# Substitutions in a minibinder against a Pseudomonadota FkbM domain protein

The target is a methyltransferase FkbM domain-containing protein from Pseudomonadota.

Target sequence: MSEYKELLVFSRPDFVTELLAVRSQEQGSLNVTLKIDAEGFEKQIFLSGFEELADALGDLFKAETVIISREINSGKEFGSVKIQCWADECYSEYFCDLAKQ

Starting binder sequence: SRQRIMAIINMGLYSIKRFAQDNGDEEAEEVLERFEELADRVIADFSEETFQELLEVFRTFLRDKLGLEIRESDFGNSGSVMSRIIDRLAQQ

Predicted complex (target, then binder):
Amino acid sequence: MSEYKELLVFSRPDFVTELLAVRSQEQGSLNVTLKIDAEGFEKQIFLSGFEELADALGDLFKAETVIISREINSGKEFGSVKIQCWADECYSEYFCDLAKQ
Amino acid sequence: SRQRIMAIINMGLYSIKRFAQDNGDEEAEEVLERFEELADRVIADFSEETFQELLEVFRTFLRDKLGLEIRESDFGNSGSVMSRIIDRLAQQ
């Protein structure tokens, strides 16, 4: 089992205030911004390098609990960021290459 | 369903590991090893008996370490259960 370092966790009553994809002129890639209201405080994280971007965006918006983490000592060059989403009976997980706070 | 099974497995993997690490709890580390073994078996070759054992290991952990009594039927609302677990983990 791989070890992960937690980057961002949110669950009710926290809620998503912004979820958008913006193409970077410098890199030509899509960057995803996720912003959360946590009891009046803003949390945010930038994510890129998704294989399943459309599904990940949908689940991030709908999920009741989200955990975003980075694999420690992975040896992997790509896919080291894990995004876990729980809603009702559903669980989904996605991987991306980069997370920045 | 497979979605529900994976939701429960990943709840346990996250919560037991975080609790063991946060507290340096050797008993929780042993629970994690047992839970991981059961999870691997459930994923590789599902049986109701193995899944029920995995669930009982997790429910016992939640009760004994976090003071949470979660009924099997409550896991159908996985986001709510995870929220309760995260709140208890943060209080230690």
């Amino acid at each position: 089992m791989s070890e992960y370092k937690e980057l961002l966790v949110f669950s009710r009553p926290d809620f998503v205030t912004e979820l958008l994809a913006v193409r970077s002129q410098e890199q030509g890639s899509l960057n995803v911004t996720l912003k959360i209201d946590a009891e009046g405080f803003e949390k945010q994280i930038f994510l890129s390098g998704f294989e399943e971007l459309a599904d990940a965006l949908g689940d991030l918006f709908k999920a009741e609990t989200v955990i975003i983490s980075r694999e420690i000592n992975s040896g992997k060059e790509f896919g080291s960021v894990k995004i876990q989403c729980w809603a009702d009976e559903c669980y989904s997980e996605y991987f991306c290459d980069l997370a920045k706070q | 369903s497979r979605q529900r099974i994976m939701a429960i497995i990943n709840m346990g993997l996250y919560s037991i590991k975080r609790f063991a690490q946060d507290n340096g709890d050797e008993e929780a580390e042993e629970v994690l090893e047992r839970f991981e073994e059961l999870a691997d078996r459930v994923i590789a070759d599902f049986s109701e008996e193995t899944f029920q054992e995995l669930l009982e290991v997790f429910r016992t952990f939640l009760r004994d370490k976090l003071g949470l009594e979660i009924r099997e039927s409550d896991f159908g609302n996985s986001g709510s259960v995870m929220s309760r677990i995260i709140d208890r983990l943060a209080q230690q």

All structures, and all judgements of whether a substitution strengthens, weakens or preserves binding, are computed rather than measured.

## Trial 1: Gln3Val and Tyr14Leu

For Gln3Val with Tyr14Leu, both in binder helix 1, the predicted outcome is a large loss of affinity. Gln3 originally hydrogen-bonds to the backbone of target Tyr91, while Tyr14 hydrogen-bonds to target Glu6 and rests against Ile67. The binder now docks differently, with Val3 on target Val9 and Phe10, and Leu14 on Trp86 and Tyr91. Neither aliphatic side chain can form hydrogen bonds, which may explain the shift. The starting design remains the current lead.

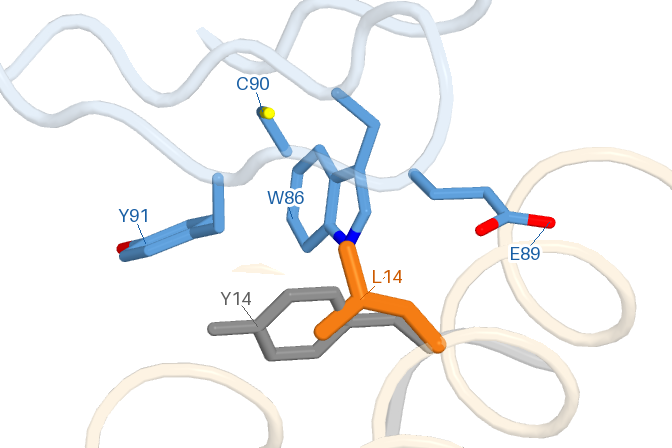
Tyr14Leu near target Trp86 and Tyr91, with the old binder laid onto the new pose (old side chain gray, new orange, target blue). Each close-up shows one of several predicted models, with close polar atoms joined by dashes; a bond that most other predictions lack is treated as absent in the text.

## Trial 2: Asn10Pro and Ser83Val

With Asn10Pro and Ser83Val, predicted binding improves relative to the current lead. In helix 1, Asn10 touches and hydrogen-bonds to target Tyr91, whereas Pro10 lies against both Trp86 and Tyr91. In helix 5, Ser83 hydrogen-bonds to target Ser11 and the Arg12 backbone, whereas Val83 packs against Arg12 and Glu64.

Nearby, binder Gly79 trades its hydrogen bond to target Thr65 for a backbone bond with Asp88, Gly76 loses its bond to Glu89, and Ile86 moves from Val9 to Ser11 and Thr65. Compact nonpolar groups seem to suit these sites, although the credit cannot be divided. Both substitutions are carried forward.

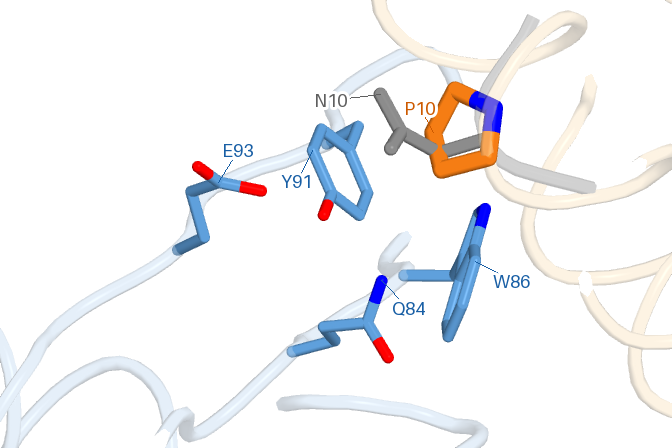
Asn10Pro beside target Trp86 and Tyr91.

## Trial 3: Gly79His and Val83Thr

Judged against the current lead, Gly79His and Val83Thr in helix 5 confer greatly diminished binding in the model. His79 reaches target Arg12 and hydrogen-bonds to Thr65 and the Glu64 backbone, but the backbone bond from Gly79 to Asp88 is gone. Thr83 leaves Arg12 and Glu64 and only grazes Ser11 and Thr65. Binder Pro10 and Met11 also lift off target Trp86, suggesting that the imidazole wedges the partners apart or that the more polar threonine seats poorly. The pair is discarded.

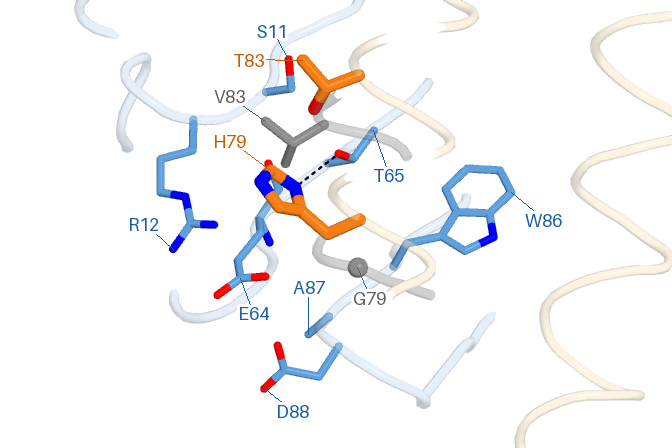
Gly79His and Val83Thr among target Arg12, Glu64, Thr65 and Asp88.

## Trial 4: Ser78Pro

Computed against the current lead, Ser78Pro is positive for binding. Ser78, at the start of helix 5, hydrogen-bonds to the backbone of target Asp88. Pro78 gives this up and leans on Glu89, while binder Ile86 regains target Val9. Proline is well suited to the first turn of a helix and may steady this segment enough to outweigh the lost hydrogen bonding. The substitution joins the current lead.

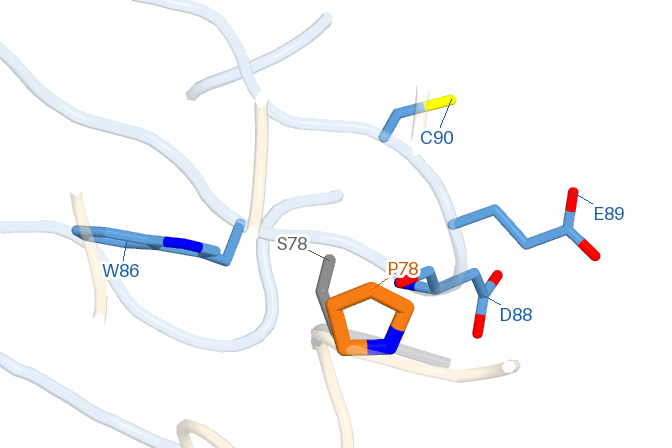
Ser78Pro next to target Asp88 and Glu89.

## Trial 5: Met11Leu and Tyr14Lys

The variant carrying Met11Leu and Tyr14Lys in helix 1 shows a large drop in predicted affinity. Met11 packs against target Trp86, which Leu11 scarcely reaches. Lys14 keeps the contact with target Ile67 and replaces the tyrosine's hydrogen bond to Glu6 with a salt bridge. Despite some new contacts elsewhere, binder Asn77 and Gly79 release target Asp88, and Val83 leaves Arg12. The charge pair apparently cannot make up for losing methionine's reach, the aromatic ring, or both. Neither change is kept.

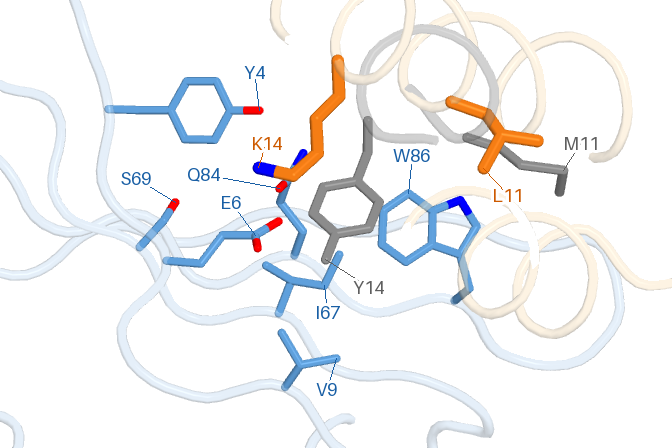
Met11Leu and Tyr14Lys facing target Glu6, Ile67 and Trp86.

## Trial 6: Ala7Val and Arg18Phe

Introduced into helix 1, Ala7Val and Arg18Phe are a major setback for predicted binding. Ala7 hydrogen-bonds through its backbone to target Trp86, whereas Val7 contacts Cys90 instead. Position 18 only brushes target Glu6 with either side chain. Binder Pro10 also loses target Trp86, and Gly79 its bond to Asp88. The branched valine may prevent a close approach, though removing a positive charge near Glu6 could contribute. The current lead stands.

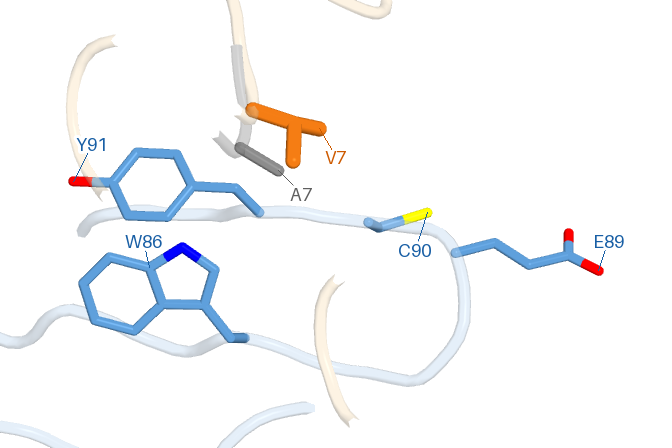
Ala7Val near target Trp86 and Cys90.

## Trial 7: Gln3Lys and Ile86Leu

For Gln3Lys with Ile86Leu, the prediction is a loss of affinity. Gln3 in helix 1 now rests on target Glu89, but Lys3 makes little contact despite its complementary charge. In helix 5, Ile86 spans target Val9, Ser11 and Thr65, while Leu86 misses Ser11. Binder Pro10 also parts from target Trp86. Looser packing is a plausible cause, but it cannot be assigned to either substitution, and both are dropped.

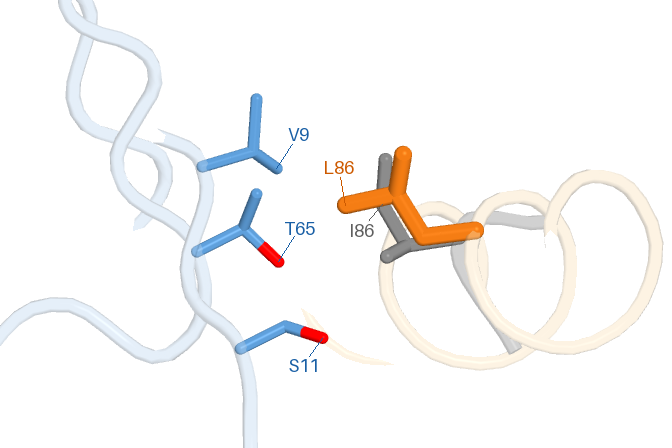
Ile86Leu against target Val9, Ser11 and Thr65.

## Trial 8: Pro78Asn and Gly79Lys

With Pro78Asn and Gly79Lys at the start of helix 5, modelled binding is much weaker than in the current lead. Asn78 retains little of the proline's contact with target Glu89. Lys79 lies against target Glu64 but lacks the glycine's backbone bond to Asp88, and binder Asn77 loses Asp88 too. As with histidine, a side chain at position 79 may crowd the target loop, although losing the proline could also matter. The pair is set aside.

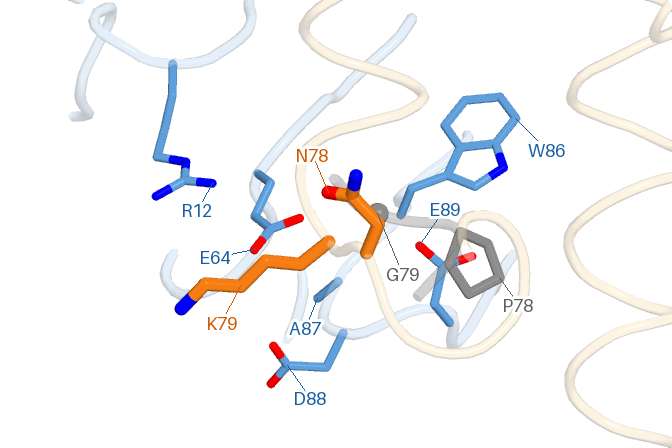
Pro78Asn and Gly79Lys near target Glu64, Asp88 and Glu89.

## Trial 9: Lys17Leu and Val83Phe

Compared with the current lead, Lys17Leu and Val83Phe confer sharply diminished predicted binding. Beforehand, Lys17 in helix 1 lightly touches target Glu3, and Val83 in helix 5 sits against Arg12 and Glu64. The variant cannot be placed reliably on the target, so its contacts are unknown. Either the lost charge or the bulky ring could be responsible, and neither substitution is retained.

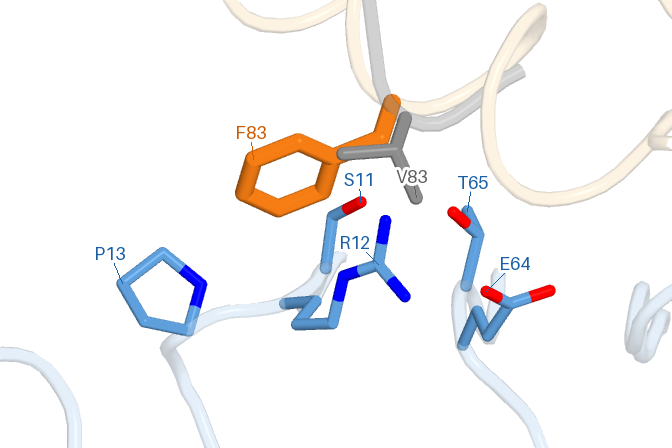
Val83Phe near target Arg12 and Glu64, with the variant laid onto the earlier design's pose.

## Trial 10: Met6Glu

Computed against the current lead, Met6Glu is essentially flat for binding. This helix 1 position has only marginal contact with target Tyr91, whether it holds methionine or glutamate. It probably lies far enough toward the rim to tolerate a charge. Met6 stays.

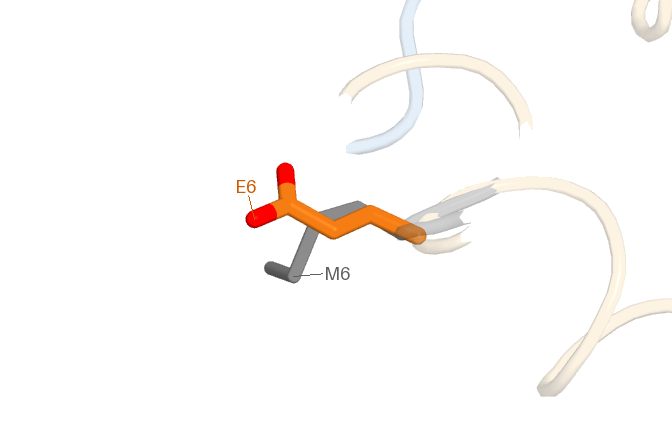
Met6Glu, with no target residue close enough to be drawn.

## Trial 11: Lys17Leu

The variant with Lys17Leu alone shows a large loss of predicted affinity. Again no reliable binding pose emerges, so this substitution suffices to produce an outcome like that of trial 9, leaving the effect of Phe83 unresolved. The faint contact between Lys17 and target Glu3 does not explain so large a change. Longer-range attraction to target Glu3 and Glu6 is one possibility. Lys17 is kept.

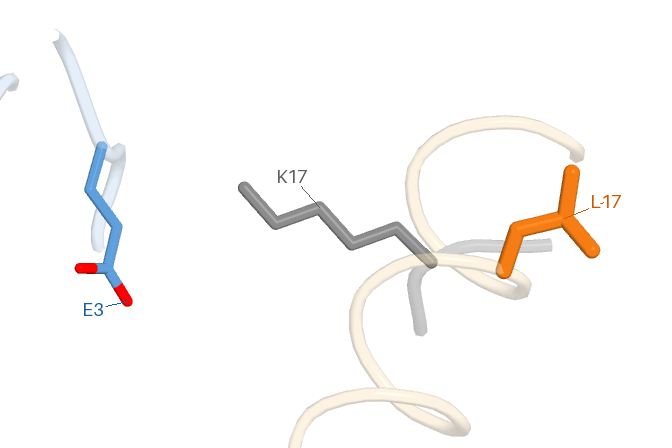
Lys17Leu near target Glu3, with the variant laid onto the earlier design's pose.

## Trial 12: Ile86Val

Introduced into helix 5, Ile86Val is a roughly neutral change for predicted binding. The shorter side chain still meets target Ser11 but no longer reaches Val9 or Thr65. Those contacts therefore appear dispensable, at least while the residue remains nonpolar and β-branched. The current lead keeps Ile86.

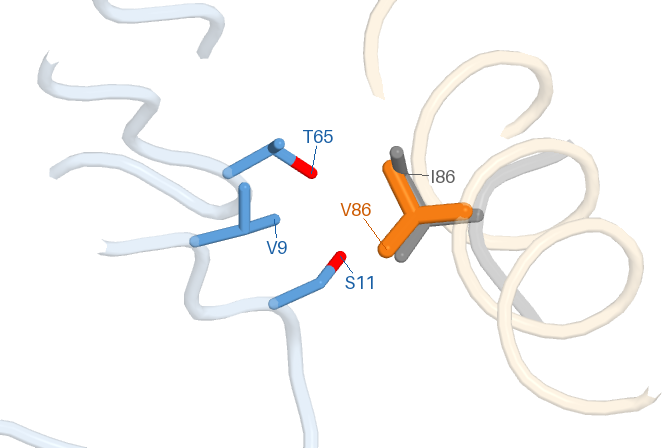
Ile86Val opposite target Val9, Ser11 and Thr65.

## Trial 13: Met82Ile and Ile86Met

For Met82Ile with Ile86Met, both in helix 5, the predicted outcome is lower affinity. Ile82 contacts target Thr65 and Trp86, as Met82 does. Met86 keeps only Ser11, and binder Val83 slips off target Glu64. Because Val86 has the same reduced footprint without penalty, the cost more likely comes from altered shape at position 82 or from the longer, more flexible side chain at 86. Both substitutions are discarded.

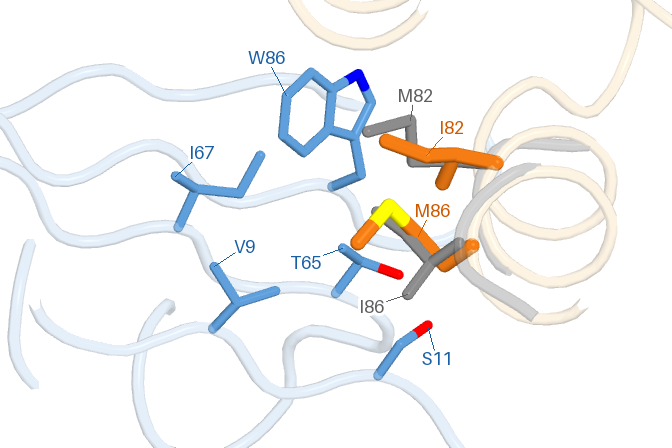
Met82Ile and Ile86Met across from target Ser11, Thr65 and Trp86.

## Trial 14: Val83Ile

With Val83Ile, predicted binding weakens relative to the current lead. Both residues pack against target Arg12 and Glu64 from helix 5, so the contacts do not account for the difference. The site may simply have little room for an extra carbon. Val83 is retained.

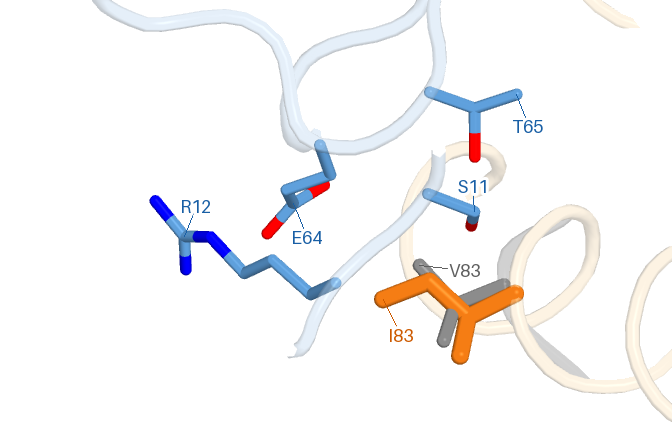
Val83Ile beside target Arg12 and Glu64.

## Trial 15: Arg4Phe and Ile86Arg

Judged against the current lead, Arg4Phe and Ile86Arg confer much poorer computed binding. Arg4 in helix 1 skims target Glu89, whereas Phe4 makes no persistent contact. Arg86 in helix 5 still touches target Val9 and Thr65 but loses Ser11. The pair removes a positive charge near an acidic loop and places a long, charged side chain at a packing site, either of which could be costly. The current lead is unchanged.

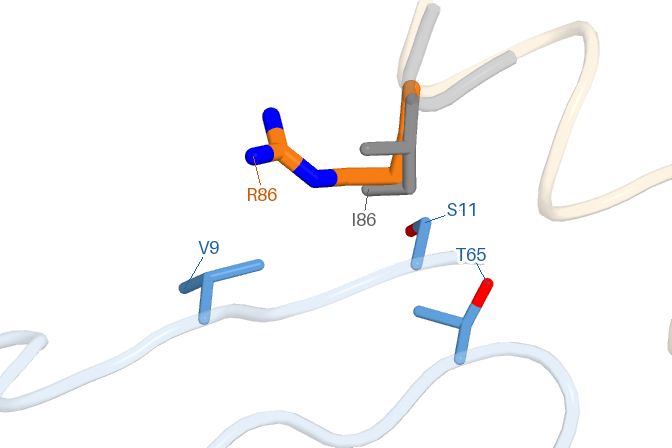
Ile86Arg near target Val9, Ser11 and Thr65.

## Trial 16: Arg18Lys and Phe51Trp

Computed against the current lead, Arg18Lys with Phe51Trp is positive for binding. In helix 1, Lys18 forms a salt bridge with target Glu6, which Arg18 hardly touches. Position 51 in helix 3 has no lasting target contact before or after. The salt bridge is the more direct explanation, but an effect of tryptophan on the binder's fold cannot be excluded. Both substitutions are carried forward.

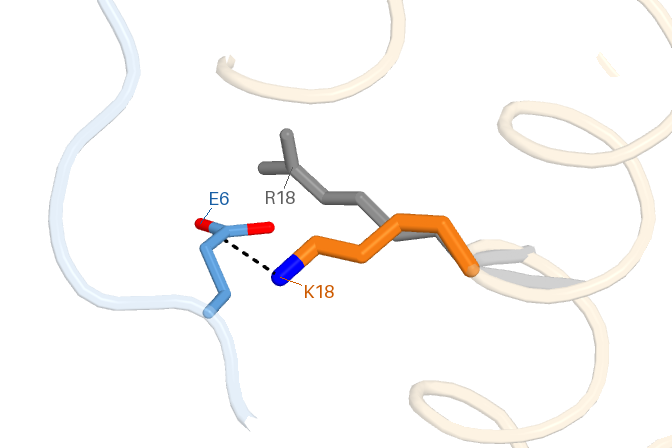
Arg18Lys with target Glu6.

## Final design and target preferences

The best design overall carries Asn10Pro, Arg18Lys, Phe51Trp, Ser78Pro and Ser83Val. It is predicted to bind far better than the starting design, through a confidently modelled interface.

Final binder sequence: SRQRIMAIIPMGLYSIKKFAQDNGDEEAEEVLERFEELADRVIADFSEETWQELLEVFRTFLRDKLGLEIRESDFGNPGSVMVRIIDRLAQQ

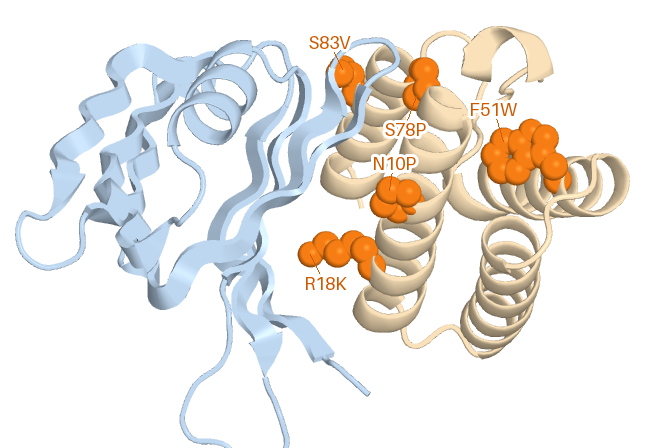
The whole final complex, with the target pale blue, the binder pale orange and the side chains that differ from the start as orange spheres.

The predictions favor close packing by helices 1 and 5 around target Trp86. In helix 1, this means a small Ala7 whose backbone bonds to the tryptophan, with Pro10 and Met11 covering it and Pro10 also meeting Tyr91. Binder Tyr14 supplies a ring for target Ile67 and a hydrogen bond for Glu6. Positive side chains appear to suit the acidic flanks, with Arg4 pairing with target Glu89, Lys18 pairing with Glu6, and Lys17 lying near Glu3.

At helix 5, the predictions favor Pro78 against target Glu89 and glycine at 79 for the backbone bond to Asp88. Nonpolar residues follow: Met82 on target Thr65 and Trp86, valine at 83 against Arg12 and Glu64, and isoleucine or valine at 86 by Ser11.

The clearest changes to avoid, each predicted to weaken binding on its own, are leucine at 17 and isoleucine at 83. Added bulk at 7 or 79, replacement of Met11 or Tyr14, and leucine, methionine or arginine at 86 also look unfavorable, though that evidence comes only from paired substitutions.